A nanobody against a plant CENP-V/GFA domain protein

The surface covered by this nanobody combined β-strands with neighbouring helical turns and loops, and it mixed hydrophobic patches with charged side chains and exposed backbone. It belonged to a CENP-V/GFA domain-containing protein from Euphyllophyta, and the sequence used may represent just one domain. All structures and binding effects described here were computed, and none was measured.

Target sequence: MESELVLHNGGCHCKKVRWQVQAPTSVVAWKCNCSNCSMRGTIHFVVPRQRFELLGDSEEFITTYTFGTHTAKHTFCKVCGITYTQRSNPDGIAVTLACLDPGTLSHVEIRNFDGKNWE

Starting nanobody: QVQLVESGGGLVQAGDSLRLACAASGITSRVTAIGWFRQAPGKEREYIARIGIGIGTAYYADSVKGRYTISRDNAKNTAYLQMNSLKPEDTANYYCAALESVGTSRSADKYDYWGQGTQVTVSS

Predicted starting complex, target first:
């Protein structure tokens, strides 16, 4: 049986950026060791683009940072600084685990990702 | 290659309804939404509505809110625009478009793929 997808809500701290994501209630999340991710302290899981939607006027409050190979678009709220990342290889959205509203995840397995060899 | 083909246009009278269809082929995992735009002669292309392919959240331009409904049929890769209470001002060439960026863009220049359009004419 395919894992059932549940709708998770989330967003930035000031709530100017809100989004929804379809994902299982049990996810594998990644702790990337690249210089940007280490400084941000982010742990994320990846979903296909089609399972992620920005809500309302969120786009007005998003700014984007890229570096290195410019294959990841680190997006964050320009007011409060809280982030998610749009990836281009593989395509998808890295959802910041800590930005999920409580109540829809039941289990998280955290693994390390060697991102600094991609810089 | 993403291809979009509109259908369902025609000549109707004010107050009538029409349902437009946007048949999509070659849709990749990068496409996040299907939108509808319209262009009347001598005017710029106007945003009408969009629907997300995954979660399916719909957004509408204020000019059509309450009269138009966007929907999709996942099995057929087809988006629909139900247009009710049509007015002569709704006369235009209607285009569907596909969006690869994550967002709710209302700007035509953000859309990556376009159909050739279907004409809707509303007479008094």
């Amino acid at each position: 049986m395919e894992s059932e997808l549940v709708l998770h809500n989330g967003g930035c701290h000031c709530k100017k950026v809100r989004w929804q994501v379809q994902a299982p209630t049990s996810v594998v999340a990644w702790k990337c060791n690249c210089s940007n991710c280490s400084m941000r302290g982010t742990i994320h899981f990846v979903v296909p683009r089609q399972r992620f939607e920005l809500l309302g006027d969120s786009e007005e409050f998003i700014t984007t940072y890229t570096f290195g190979t410019h294959t990841a678009k680190h997006t964050f709220c320009k007011v409060c600084g809280i982030t998610y990342t749009q990836r281009s290889n593989p395509d998808g959205i890295a959802v910041t685990l800590a930005c999920l509203d409580p109540g829809t995840l039941s289990h998280v397995e955290i693994r390390n990702f060697d991102g600094k060899n991609w810089e | 290659q993403v291809q979009l083909v509109e259908s369902g246009g025609g000549l109707v009278q004010a107050g009538d309804s029409l349902r437009l269809a946007c048949a999509a082929s070659g849709i990749t995992s990068r496409v996040t939404a299907i939108g509808w735009f319209r262009q009347a002669p001598g005017k710029e292309r106007e945003y009408i509505a969009r629907i997300g392919i995954g979660i399916g959240t719909a957004y509408y331009a204020d000019s059509v809110k309450g009269r138009y409904t966007i929907s999709r049929d996942n099995a057929k890769n087809t988006a629909y625009l139900q247009m009710n209470s049509l007015k002569p001002e709704d006369t235009a060439n209607y285009y569907c478009a596909a969006l690869e960026s994550v967002g709710t863009s209302r700007s035509a220049d953000k859309y990556d793929y376009w159909g050739q359009g279907t004409q809707v004419t509303v007479s008094s």

Residues are numbered sequentially along each chain, without an antibody numbering scheme. In the starting model, the binder's CDR1 lay against target R49, Q50 and D91. CDR2 met the strands around target Q20 and E53, while CDR3 reached target F52, L54 and E59. At each step, a script made replacements in the baseline, meaning the best design so far, and the result was compared with that baseline.

Step 1. I55S+Y59V was predicted to bind far worse and was discarded. In CDR2, I55 had rested against a broad patch of the target, comprising L7, Q20 to Q22 and R51 to E53. Binder Y59 had hydrogen-bonded to the backbone of target L54 and G56. The variant could not be placed reliably on the target. Serine offers little nonpolar surface and valine has no hydroxyl, so either replacement could have been responsible.

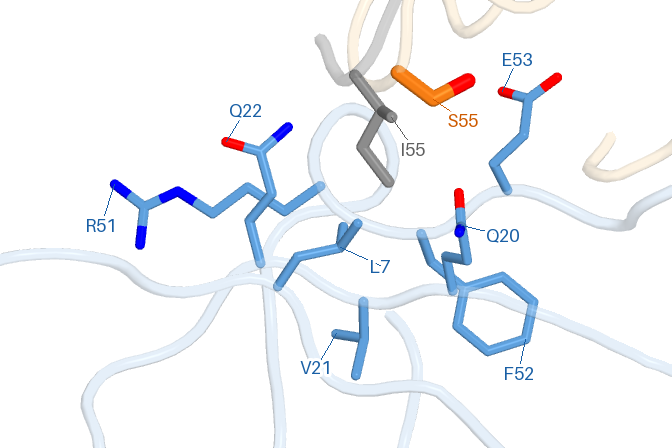
I55S beside target L7, Q20 to Q22 and R51 to E53, with the old side chain in gray, the new one in orange and target residues in blue. Here and below, any dashes link polar atoms that lie close in one sampled model; only those that persist from model to model count as bonds in the text.

Step 2. With R30G+R50Q, predicted affinity fell, and the baseline stood. R30 in CDR1 had formed a salt bridge with target D91, despite lying near the like charge of target R49. R50 in CDR2 had paired with target E53. No dependable model of the complex emerged. Both replacements removed a positive partner for a target carboxylate, a plausible cause that could not be assigned to either alone.

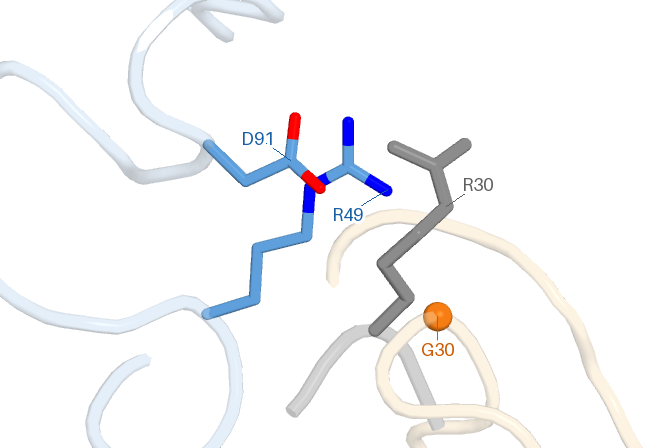
R30G with target R49 and D91.

Step 3. S29H+T104H left predicted affinity about unchanged and was not adopted. Position 29 in CDR1 only grazed target R49 and Q50, as serine or as histidine. In CDR3, H104 kept the backbone hydrogen bond to target E59 but gave up threonine's contact with target L54 and its bond to the backbone of target G56. Binder I55 also lost touch with target V21. These contacts were apparently dispensable, or their loss was offset in some unseen way.

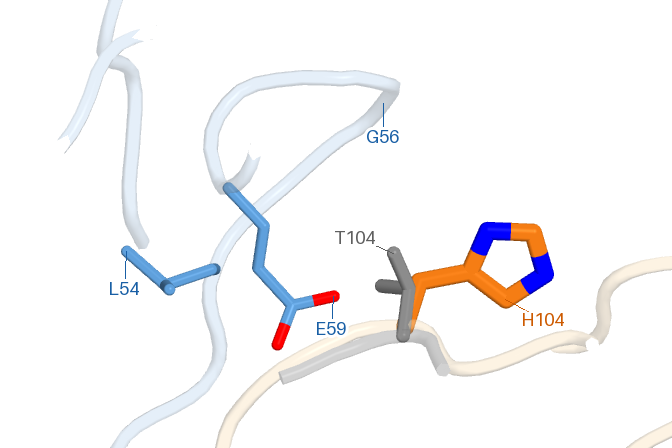
T104H with target L54, G56 and E59.

Step 4. The R50N+G56S variant was predicted to bind worse and was set aside. Both positions lay in CDR2 near target E53, which R50 had held in a salt bridge and binder G56 had merely brushed. The variant's binding geometry was uncertain. Asparagine is shorter than arginine and uncharged, so it could not reproduce the ion pair, although the added serine side chain may also have mattered.

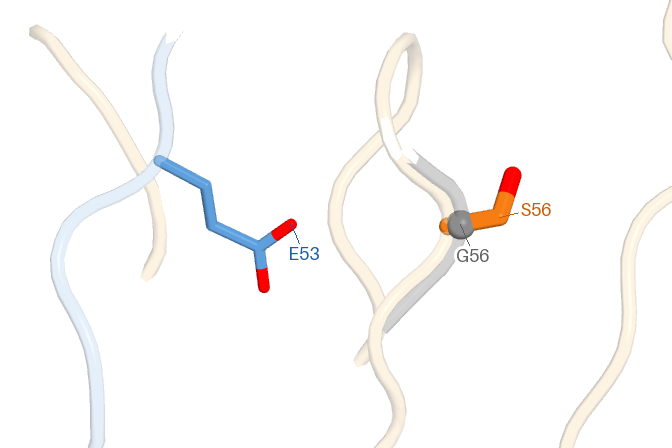
G56S beside target E53.

Step 5. Predicted affinity fell steeply for G54H+G56S, leaving the baseline in place. These CDR2 glycines flanked I55 and made only marginal contact, G54 with target Q22 and Q50, and G56 with target E53. No trustworthy complex was obtained, and such faint contacts did not explain the loss. Glycine permits tight turns and close approach, so new side chains may have distorted or crowded the loop.

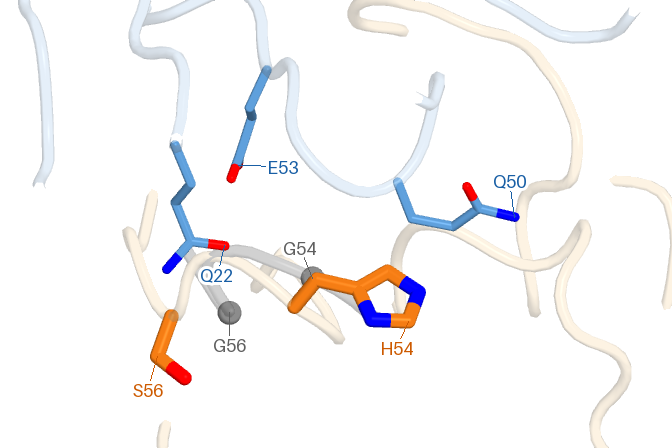
G54H+G56S with target Q22, Q50 and E53.

Step 6. R30Y+V102P was predicted to bind worse and was not kept. Binder R30 had paired with target D91, while V102 in CDR3 had nestled among target F52, L54 and I93. The new contacts could not be established. Tyrosine removed the charge at one site and proline constrained the backbone at the other, and this step could not separate the two effects.

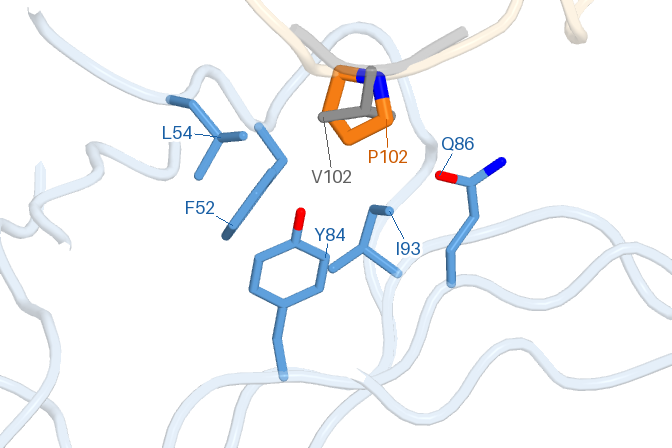
V102P among target F52, L54, Y84, Q86 and I93.

Step 7. For R30E+G103R, predicted affinity fell, so the baseline remained. Glutamate reversed the charge that had faced target D91, and arginine added bulk at a CDR3 glycine that had skimmed target L54 and E59. The model gave no reliable placement. All three variants lacking binder R30 had fared worse, which suggested that its salt bridge outweighed any repulsion from target R49, though each carried a second replacement.

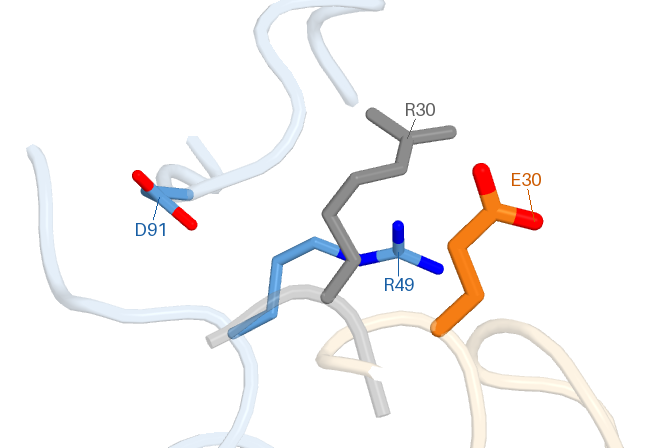
R30E with target R49 and D91.

Step 8. T57V+E100L was predicted to bind better and became the baseline. In CDR2, V57 gave up threonine's side-chain hydrogen bond to target E53, kept the backbone bond, and settled against target E53 and L55. In CDR3, L100 retained the backbone bond to target R49 that glutamate had made. Binder G54 gained a backbone-to-backbone bond with target Q50, and binder Y59 came to rest on target G56, while binder I55 lost contact with target F52. Added nonpolar contact and one less negative charge near an acidic surface were both plausible benefits, but neither was isolated.

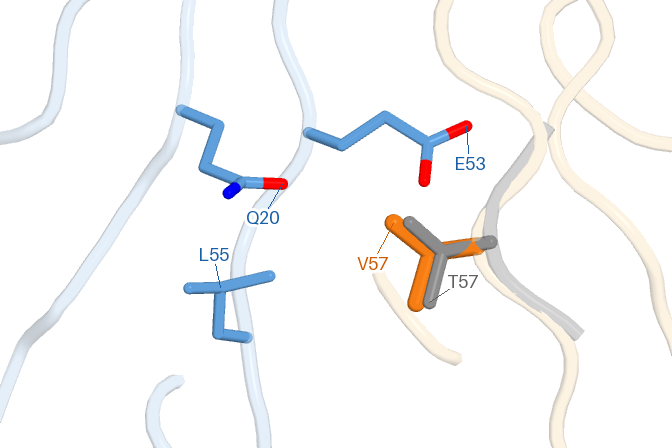
T57V with target Q20, E53 and L55.

Step 9. R50M alone was predicted to bind far worse and was rejected. Arginine had bridged to target E53, whereas the methionine variant had no well-defined position on the target. Methionine keeps much of arginine's length and flexibility but lacks its charge. Together with the glutamine and asparagine variants, this result pointed to the positively charged tip as the feature needed at binder position 50.

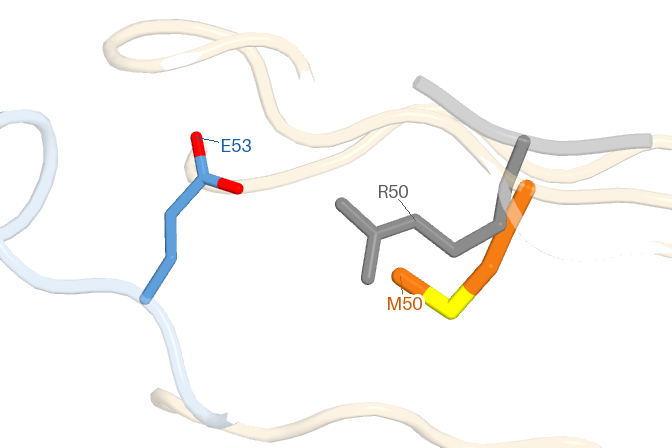
R50M beside target E53.

Step 10. Predicted affinity rose with S29R+L99R, and both replacements were carried forward. L99 in CDR3 had made no consistent target contact, but R99 formed a salt bridge with target E59, as binder K110 now did too. In CDR1, R29 kept the backbone bond to target Q50 that serine made in this baseline. Binder V102 exchanged contact with target I93 for Y84, and binder V57 lost its backbone bond to target E53. Charge pairing at target E59 was the most visible explanation, although R29 may have contributed.

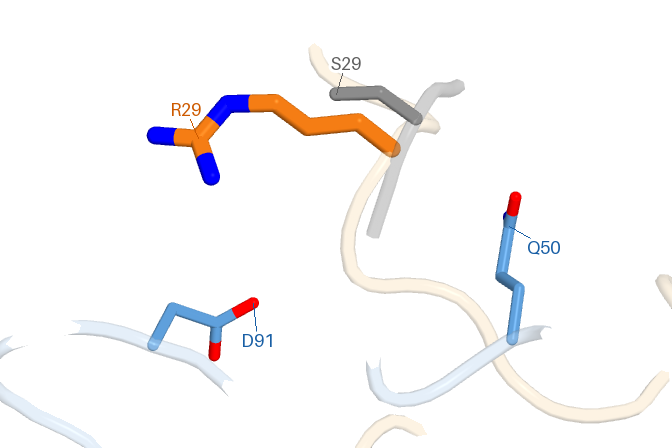
S29R with target Q50 and D91.

Step 11. The G52S+S101T pair was predicted to bind worse and was dropped. In CDR2, S52 made a hydrogen bond to target E53, which glycine had scarcely reached. In CDR3, T101 remained peripheral, adding a faint contact with target K73 to those with R49 and Q86. Elsewhere, binder R30 lost its contact with target R49 and D91, including the salt bridge. The new hydrogen bond apparently did not compensate for that disruption.

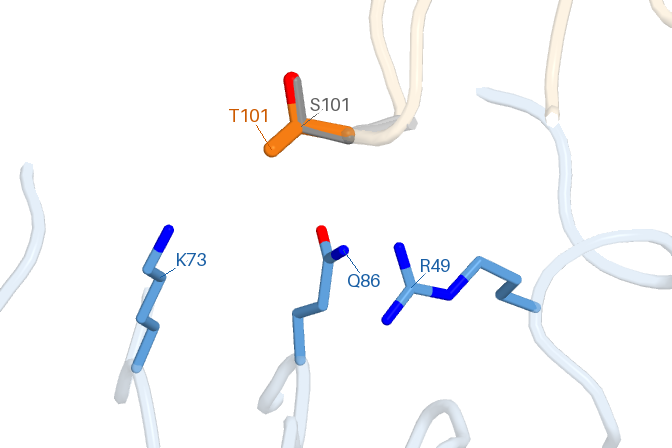
S101T with target R49, K73 and Q86.

Step 12. R29S+V31I made no clear difference to predicted affinity, and the baseline was retained. In CDR1, S29 lost the backbone bond to target Q50, while I31 preserved valine's backbone bond to that residue. Binder R30 no longer lay snugly against target R49 and D91 but, unlike in step 11, kept its salt bridge. Unless I31 masked a loss, R29 added little at this stage, which favored R99 as the source of the gain in step 10.

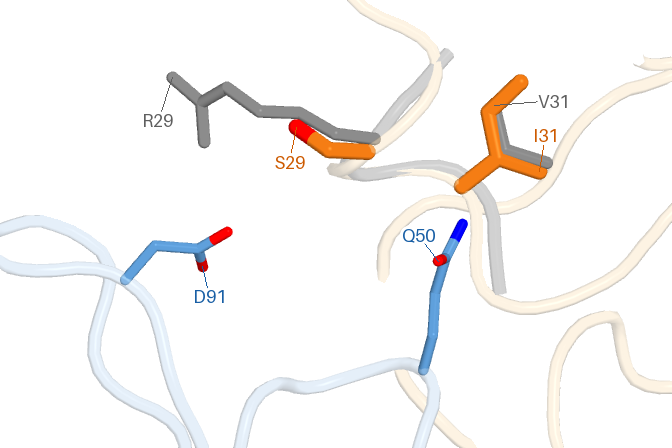
R29S+V31I with target Q50 and D91.

Step 13. With I53K+R99Q, predicted affinity fell sharply, and the variant was discarded. I53 in CDR2 had leaned on target Q50, and binder R99 had paired with target E59. No convincing bound arrangement was found. Lysine put a charge at a close contact near target R49 and R51, while glutamine removed an ion pair. Either change, or both, could have caused the fall.

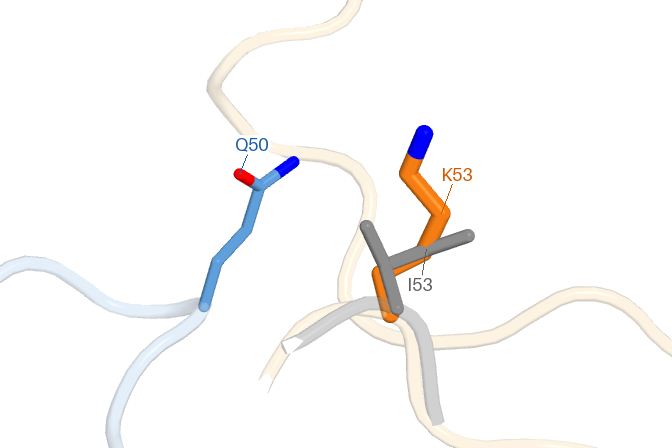
I53K beside target Q50.

Step 14. I53V+V102P was predicted to bind better, giving a new baseline. The smaller V53 still lay against target Q50. P102 kept the hydrophobic contacts with target F52 and L54, but lost valine's contact with target Y84 and its backbone bond to target Q86. Binder I55 also parted from target R51. These losses did not explain the gain, though proline may have stiffened CDR3 in a suitable shape. Its acceptance here suggested that R30Y, or the different background, accounted for the result of step 6.

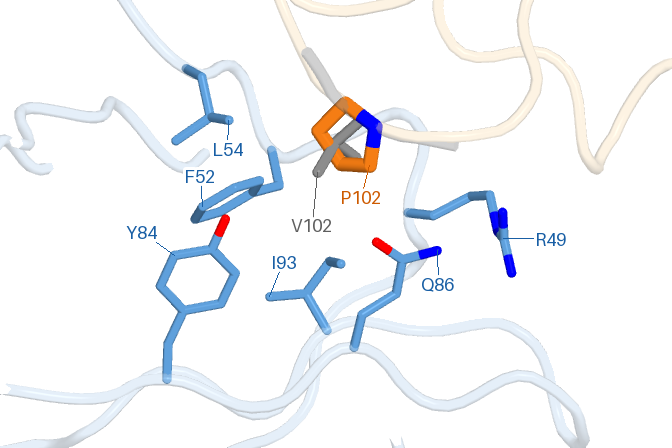
V102P among target R49, F52, L54, Y84, Q86 and I93.

Step 15. On its own, T28I raised predicted affinity, and it joined the baseline. This CDR1 position made a backbone hydrogen bond to target Q50 both before and after, and isoleucine added no contact of its own. Its neighbours changed instead: binder R29 came against target D91 and formed a salt bridge, and binder R30 met target P90. The benefit therefore seemed indirect, perhaps arising from a shift in the loop.

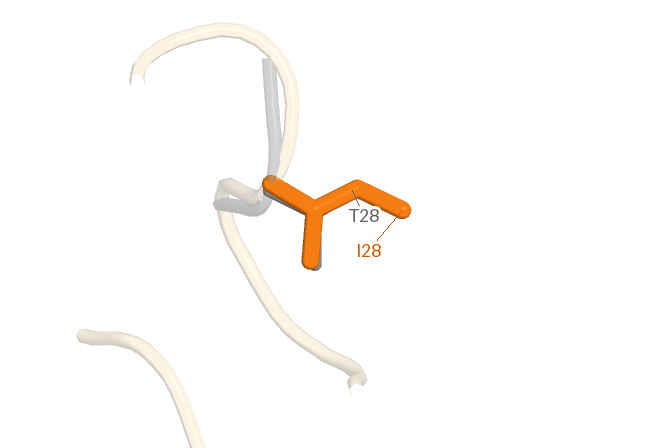
T28I, with no target residue near enough to be drawn.

Step 16. V53Y+R99H was predicted to bind far worse and was not adopted. Binder V53 had touched target Q50, and binder R99 had bridged to target E59. The variant could not be positioned with any certainty. Tyrosine may have been too large for its site, and histidine, short and mostly neutral, was a poor substitute for arginine. As in step 13, both positions changed together, so their effects remained entangled.

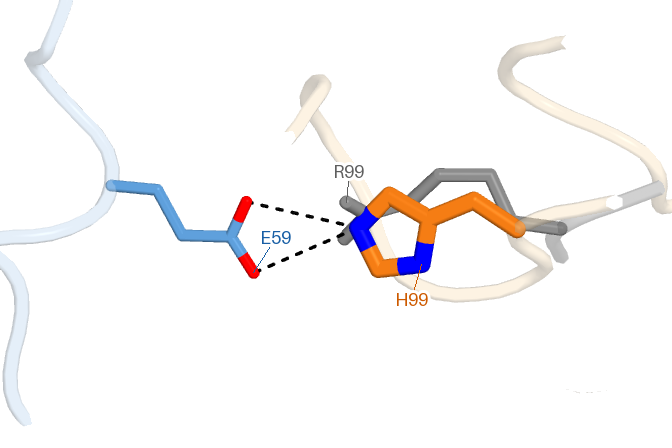
R99H beside target E59.

The best design overall came from step 15 and carried T28I+S29R+I53V+T57V+L99R+E100L+V102P. It was predicted to bind far better than the starting nanobody, and its interface was modelled with confidence.

Final nanobody: QVQLVESGGGLVQAGDSLRLACAASGIIRRVTAIGWFRQAPGKEREYIARIGVGIGVAYYADSVKGRYTISRDNAKNTAYLQMNSLKPEDTANYYCAARLSPGTSRSADKYDYWGQGTQVTVSS

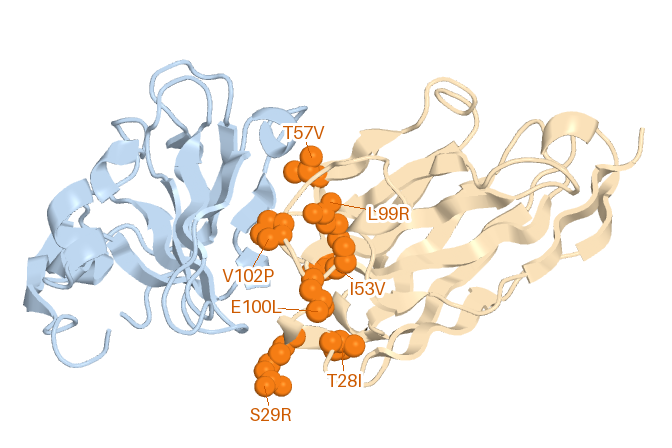
The whole final complex, with the target in pale blue, the binder in pale orange and side chains that differ from the start as orange spheres.

The predictions favored a binder that met the target's carboxylates with positive charge. Binder R50 opposite target E53 had the firmest support. Binder R30, eventually joined by R29, paired with target D91, and binder R99 and K110 paired with target E59.

Between these ion pairs, the predictions favored compact nonpolar side chains: binder I55 on the target's L7 and Q20 to Q22, valine or isoleucine at binder 53 against target Q50, binder V57 against target E53 and L55, and proline or valine at binder 102 against target F52 and L54. Binder Y59 supplied a hydrogen bond to the backbone of target G56. Binder positions 28, 31, 100, 104 and 105 bonded through their own backbone to target Q50, R49 or E59, and those that were varied tolerated another side chain.

The clearest change to avoid was removing the charge at binder position 50. On the weaker evidence of paired replacements, the predictions also disfavored losing binder R30 or R99, shrinking binder I55 or Y59, placing a charged or aromatic residue at binder 53, and adding side chains at the binder's glycines 52, 54, 56 and 103.